# Designing a minibinder for an Ostreidae SUEL-type lectin domain-containing protein

Target sequence: MKTLFLFTCLLLLFEVGESWVWGGSSWFGPTTTSICQNQKLTLHCGHGRVIKIRHANYGRTNYFTCPRGNLHTDDCESSDTKEIVKKRCNGRRKCTLTATNSIFGNPCHGTTKYLEVTFKCIHDDEKRSLKNVK

Starting binder: DAFEALKARLRAAGMEAGVIFLENQRKNGVKDPRILEKKVAQLEELKRSGQYEEWDREYRREYLQ

This is the structural model for those sequences.
Amino acid sequence: MKTLFLFTCLLLLFEVGESWVWGGSSWFGPTTTSICQNQKLTLHCGHGRVIKIRHANYGRTNYFTCPRGNLHTDDCESSDTKEIVKKRCNGRRKCTLTATNSIFGNPCHGTTKYLEVTFKCIHDDEKRSLKNVK
Amino acid sequence: DAFEALKARLRAAGMEAGVIFLENQRKNGVKDPRILEKKVAQLEELKRSGQYEEWDREYRREYLQ
């Protein structure tokens, strides 16, 4: 039931071609979200918190996410995706990603792809770093 | 045949949007019955987990305009 709520929110965001997704506190655990090829995703953490990327893939690992176009495989991963997303998002309150082959590569030619990201919002390390550096 | 059996399996579970999806995939050139069966199995898992009905509404909105 909480899974259905999160799924419904993500589906509504697909309607505008851009999605933005709140990260929850540690109490809710990591947030997983997906956007279809050629769409934009913005990750957002609340005040005092920053993004920590837990997982990311650009490809296809199931047939029901973004179920449009040519779906020839569900065994399609790009090992570089996590590092690309970490470089763009880790330690930031907000980051925007565009799900394109030019950014993430093309791990399965001819199959419509999606970007899947799992992240959490953690306390701003910059605040703790400033306190510790004195 | 294998394809008609897969469609019948979806219909028996009340997954008519799944049938349309499978038909569209075959029209797009996805004809390998092993791949088509994996699609059916994944939709059946959505049904068992209570997530199929939301997928159905979204799929119809995207494709039945």
């Amino acid at each position: 039931m909480k899974t259905l709520f999160l799924f419904t929110c993500l589906l509504l965001l697909f309607e505008v071609g851009e999605s933005w997704v709140w990260g929850g506190s540690s109490w809710f655990g990591p947030t997983t979200t997906s956007i279809c090829q050629n769409q934009k995703l913005t990750l957002h953490c609340g005040h005092g918190r920053v993004i920590k990327i837990r997982h990311a893939n650009y490809g296809r690992t199931n047939y029901f996410t973004c179920p449009r176009g040519n779906l020839h495989t569900d065994d399609c991963e790009s090992s570089d995706t996590k590092e690309i997303v970490k470089k763009r998002c880790n330690g930031r309150r907000k980051c925007t990603l565009t799900a394109t082959n030019s950014i993430f590569g093309n791990p399965c030619h001819g199959t419509t792809k999606y970007l899947e990201v799992t992240f959490k919002c953690i306390h701003d390390d910059e605040k703790r770093s400033l306190k510790n550096v004195k | 045949d294998a394809f008609e059996a897969l469609k019948a399996r979806l219909r028996a579970a009340g997954m008519e949007a799944g049938v349309i999806f499978l038909e569209n995939q075959r029209k797009n050139g996805v004809k390998d019955p092993r791949i088509l069966e994996k699609k059916v199995a994944q939709l059946e898992e959505l049904k068992r987990s209570g997530q199929y009905e939301e997928w159905d509404r979204e799929y119809r909105r995207e494709y039945l305009q």

Every structure and outcome here is a computed prediction, and none comes from a binding measurement.

## Contacts along the target's N62–D74 loop

The starting binder is the current lead, and swapping in Q25Y/K38Y gives a large predicted loss. Binder Q25 hydrogen-bonds to the backbone of target G69 and L71, while binder K38 rests on target Y63 and forms a salt bridge with target D74. Tyrosine has neither glutamine's amide nor lysine's charge, which may be why the mutant cannot be reliably placed on the target.

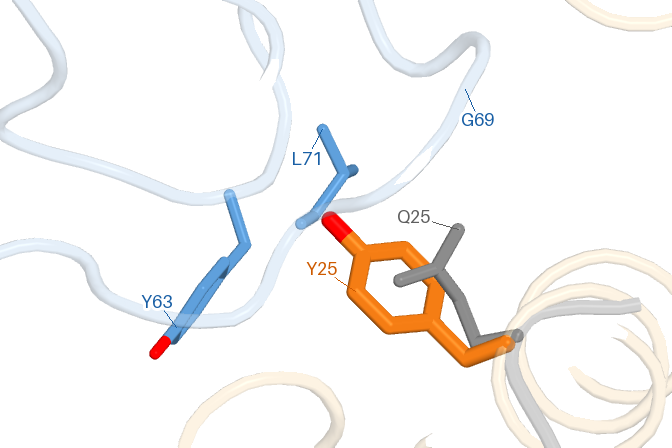
Q25Y overlaid on the earlier pose near target Y63, G69 and L71, with the old side chain gray, the new one orange and target residues blue. Throughout, dashed lines are the polar contacts of just the one model drawn; the description keeps to bonds found in a majority of the models.

V30I/W55F also brings a large predicted loss. Binder V30 sits against target H72. Binder W55 covers target F64 and P67 and hydrogen-bonds to the F64 backbone, a bond that phenylalanine's ring cannot donate. This is a plausible cause, though the new binding mode is uncertain.

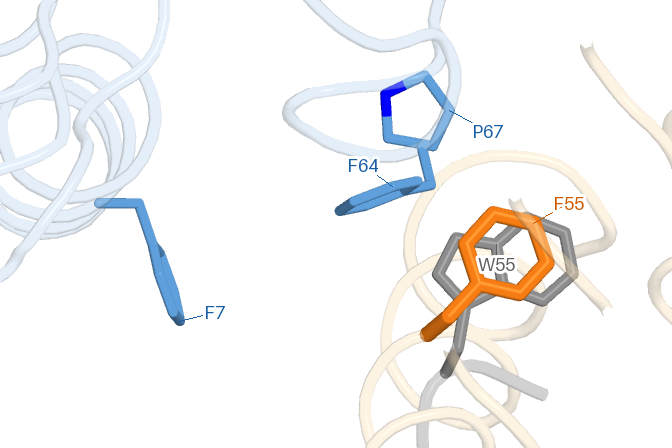
W55F beside target F7, F64 and P67.

For F21L/R61M, the result is a predicted loss. Binder F21, in helix 2, lies against target P67 and L71, whereas leucine only grazes target Y63 and P67. Binder W55 loses its packing on P67 too. Position 61 has no stable contact before or after, so removing the ring is the likelier cause.

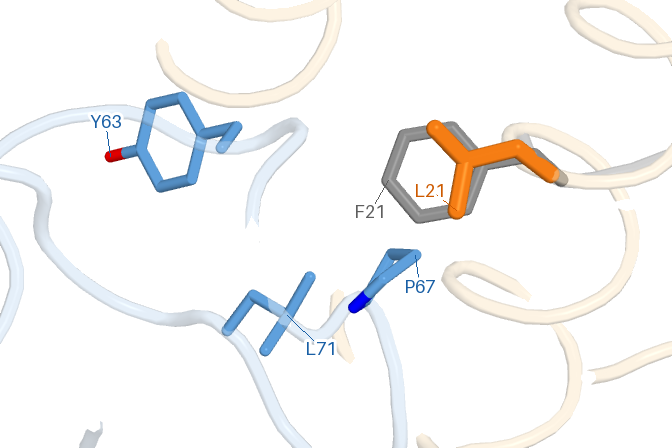
F21L with target Y63, P67 and L71.

A large predicted loss follows V30I/K38R/Y59F. In the current lead, V30 meets target H72, K38 meets target Y63 and D74, and Y59 meets target P67. Each swap is chemically conservative, yet together they leave no dependable model of the complex, and blame cannot be assigned.

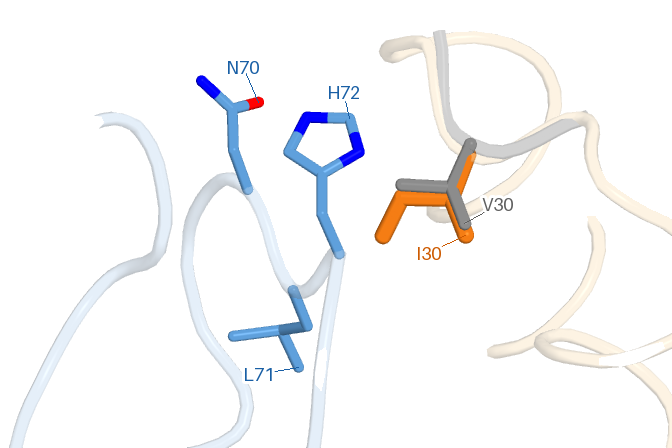
V30I overlaid on the earlier pose, with target N70, L71 and H72.

## The binder's periphery

G50V/E58F produces a large predicted loss. Neither binder G50, in a loop, nor E58, in helix 4, contacts the target consistently, and the mutant's placement is unresolved. Contacts offer no explanation, although replacing a flexible glycine could strain the binder's fold.

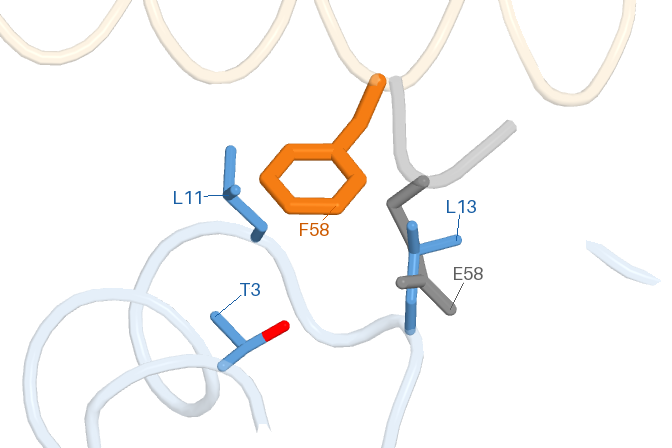
E58F with target T3, L11 and L13.

With N24M/Q51E, the predicted loss is again large. Binder N24 has no regular partner on the target, and binder Q51 merely brushes target T3. These marginal roles do not explain why the mutant lacks a well-defined binding mode.

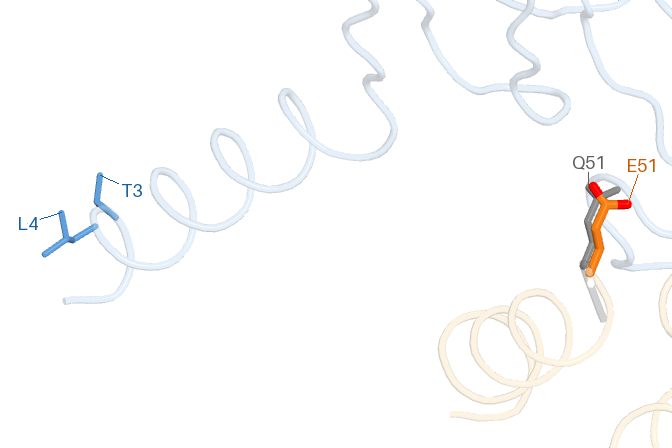
Q51E near target T3 and L4.

## Around target Y63, F64 and H72

K38H/W55I leads to a large predicted loss. Histidine is shorter than lysine and mostly neutral, so it probably cannot keep the salt bridge to target D74. Isoleucine lacks the broad ring and NH that binder W55 presents to target F64. With the new complex uncertain, either swap could be responsible.

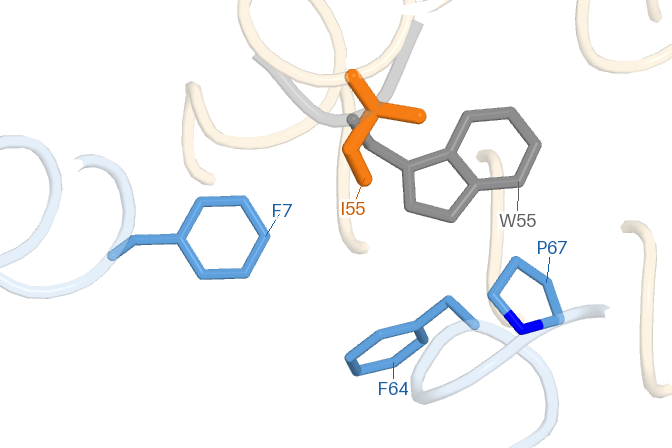
W55I superimposed on the earlier pose, beside target F7, F64 and P67.

The mutant I35W/Q42F/Y59Q shows a large predicted loss. In the current lead, I35 touches target Y63 and Y59 touches target P67. Binder Q42 fits against target N62 and Y63, hydrogen-bonding to the latter's backbone and to target D74. Phenylalanine's side chain cannot make those bonds, though no trustworthy structure emerges to show what fails.

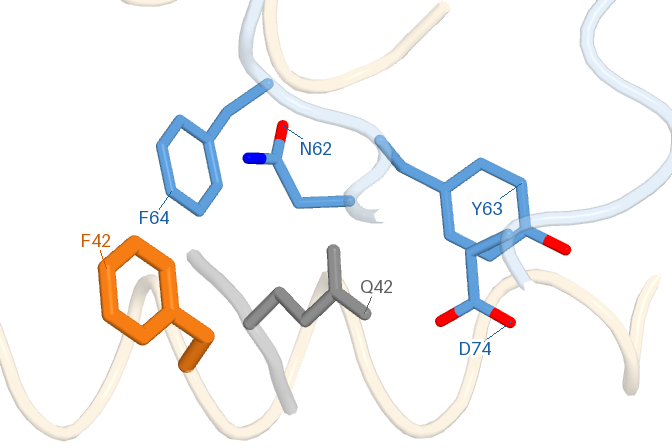
Q42F set on the earlier pose among target N62, Y63, F64 and D74.

Swapping in V30N/G50S/Y59F causes a large predicted loss. Asparagine puts a polar group where binder V30 meets target H72, serine replaces the loop glycine, and the ring on target P67 loses its hydroxyl. The resulting contacts are too uncertain to read.

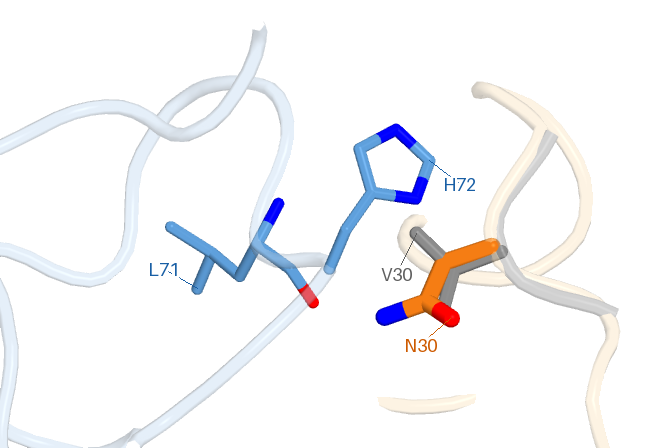
V30N overlaid on the earlier pose, next to target L71 and H72.

L46I/R61N comes out as a predicted loss. Binder L46, in helix 3, leans on target F64, while binder R61 has no lasting contact. Isoleucine branches nearer the backbone and may suit this helical site less well, but the mutant's position on the target is unclear.

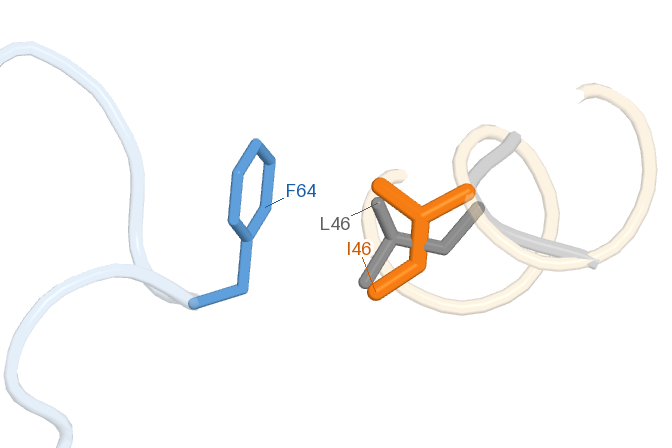
L46I and target F64.

Q25F/V30I/L46M incurs a large predicted loss. The original side chains touch target L71, H72 and F64, respectively, and the new ones cannot be reliably located. Like tyrosine earlier, phenylalanine removes the amide at binder position 25, suggesting that its bonds to the target backbone matter.

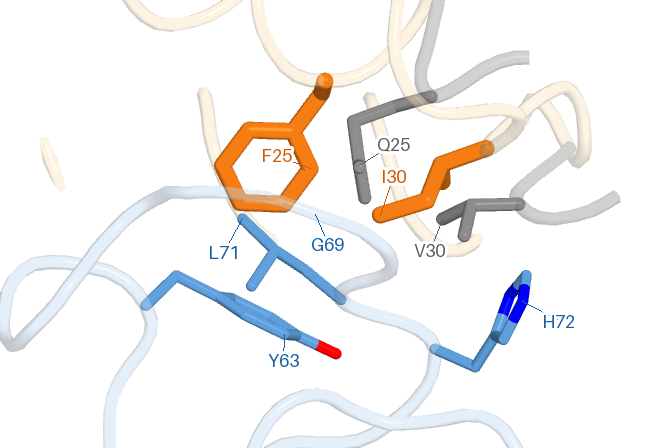
Q25F/V30I with target Y63, G69, L71 and H72.

K39Q/A41Q/D56S gives a large predicted gain and becomes the current lead. Binder Q39 does what lysine did, lying against target Y63 and hydrogen-bonding to the backbone of target L71. Positions 41 and 56 still make no consistent contact, while binder I35 now also reaches target H72. That extra packing may help, but the contacts do not reveal which swap earns the gain.

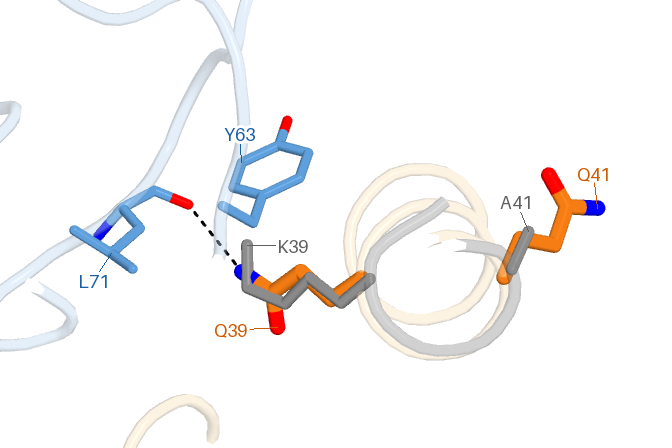
K39Q/A41Q with target Y63 and L71.

On this new lead, F21D/N28L/L46V yields a large predicted loss. Aspartate puts a charge where binder F21 covers nonpolar target P67 and L71, and valine shortens the side chain facing target F64. Binder N28 only skims target G69 and N70 in the current lead, so the other swaps seem likelier causes, although the mutant has no convincing docked position.

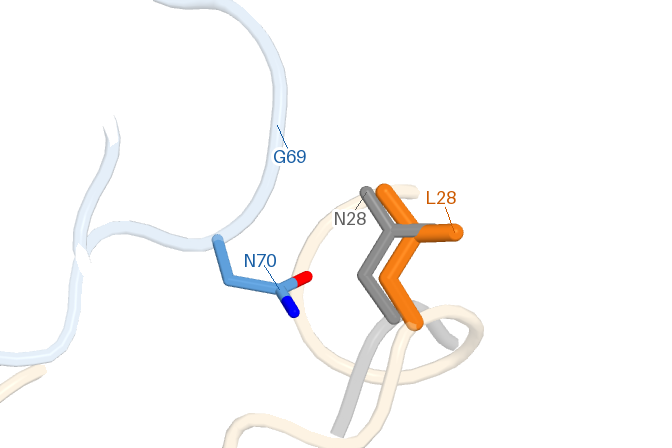
N28L superimposed on the earlier pose, near target G69 and N70.

A predicted loss accompanies I35V/L46Y. Binder V35 keeps isoleucine's contacts with target Y63 and H72, and binder Y46 still meets target F64. The unchanged partners leave the result unexplained, though the larger, more polar tyrosine may fit less comfortably.

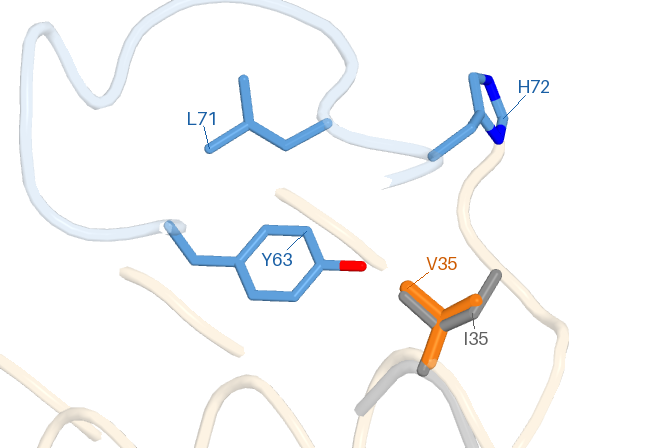
I35V beside target Y63, L71 and H72.

## The target's P67–H72 stretch

Y59F/Y63F, in binder helix 4, leaves the prediction essentially unchanged, and the current lead stays. Binder F59 retains the contact with target P67. Binder Y63 touches target R68, and its replacement also reaches target C36, C66 and P67, while the salt bridge from binder E62 to target R68 disappears. The hydroxyls seem dispensable, and wider contact does not guarantee a gain.

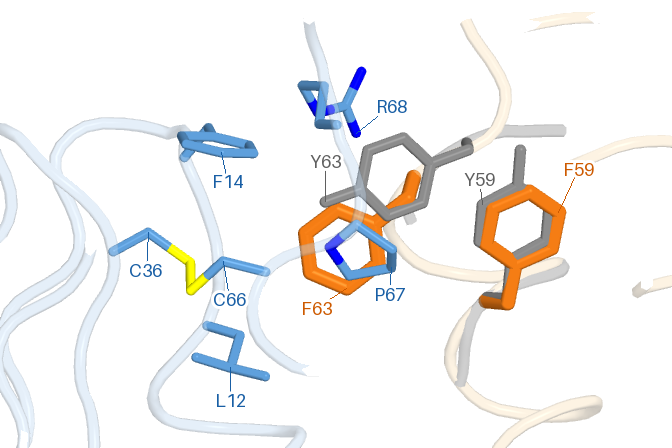
Binder Y59F/Y63F with target C36, C66, P67 and R68, the old binder overlaid on the new pose.

V30M/I35Q/K38I registers a large predicted loss. In the current lead, V30 lies against target N70 and H72, and I35 against target Y63 and H72. Glutamine makes that patch more polar, and isoleucine at 38 cannot form a salt bridge with target D74. Both could contribute, but the mutant's binding mode is undetermined.

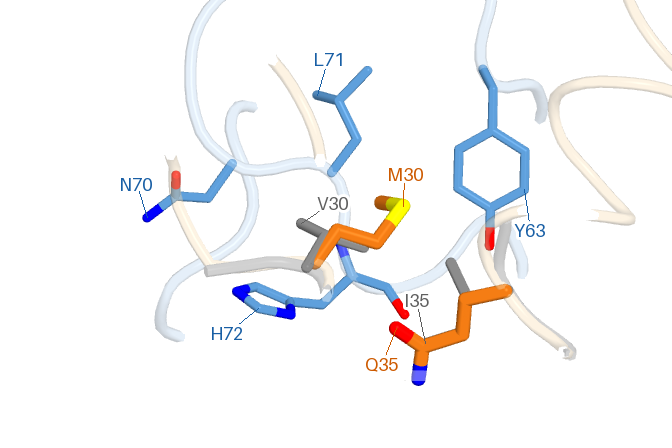
V30M/I35Q set on the earlier pose, with target Y63, N70, L71 and H72.

R26Y/I35V delivers a predicted gain and becomes the current lead. Binder V35 preserves the contacts with target Y63 and H72, and position 26 has no stable contact as either residue. Binder V30 adds packing on target L71, while binder E62 loses its salt bridge to target R68. Because I35V also appears in a losing mutant, the companion swap evidently matters, and valine alone cannot take the credit.

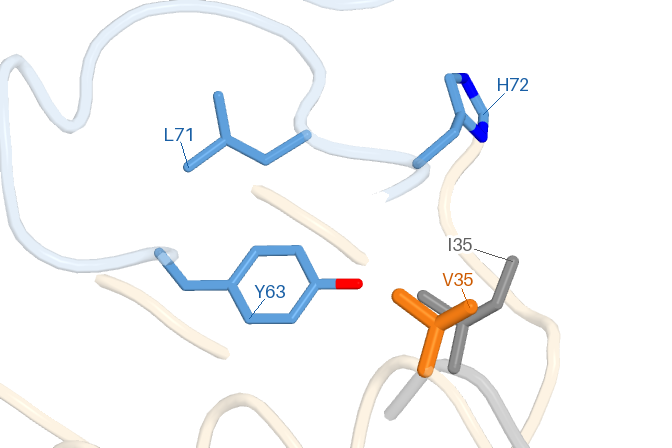
I35V with target Y63, L71 and H72.

## The whole interface

The best design overall carries R26Y/I35V/K39Q/A41Q/D56S. It shows a large predicted gain over the start, and its interface is modelled with confidence.

Final binder: DAFEALKARLRAAGMEAGVIFLENQYKNGVKDPRVLEKQVQQLEELKRSGQYEEWSREYRREYLQ

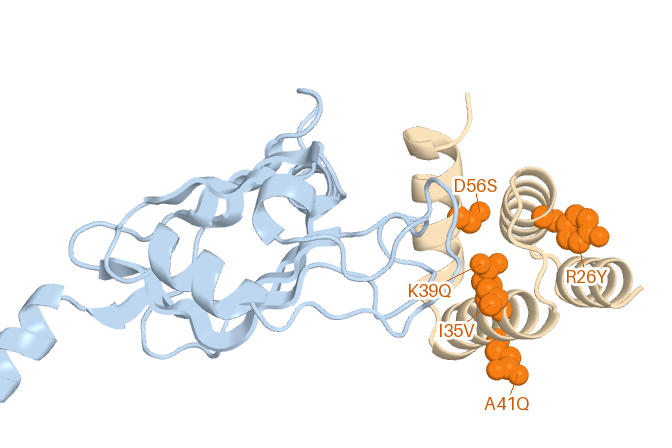
The final complex, with the target pale blue, the binder pale orange and side chains that differ from the start as orange spheres.

The predictions favor a binder that grips the target's N62–D74 loop through nonpolar packing and hydrogen bonds to its backbone. Every mutant combines swaps, so preferences at single positions remain inferences.

For packing, they favor aromatic binder residues at 21, 55, 59 and 63 around target P67. Tryptophan at 55 also bonds to the backbone of target F64, while tyrosine or phenylalanine serves at 59 and 63. Leucine at binder 46 suits target F64, and valine at 30 with valine or isoleucine at 35 suits target H72.

For polar contacts, they favor glutamines at binder 25, 39 and 42, which bond to the target backbone, and lysine at 38 opposite target D74. Binder E62 keeps a backbone hydrogen bond with target R68, but their salt bridge appears optional.

The predictions argue against replacing binder Q25 or Q42 with aromatic rings, shrinking F21 or W55, or substituting V30, K38, L46 or the loop's G50. Even similar side chains and positions outside the interface deserve caution, since both feature in large predicted losses.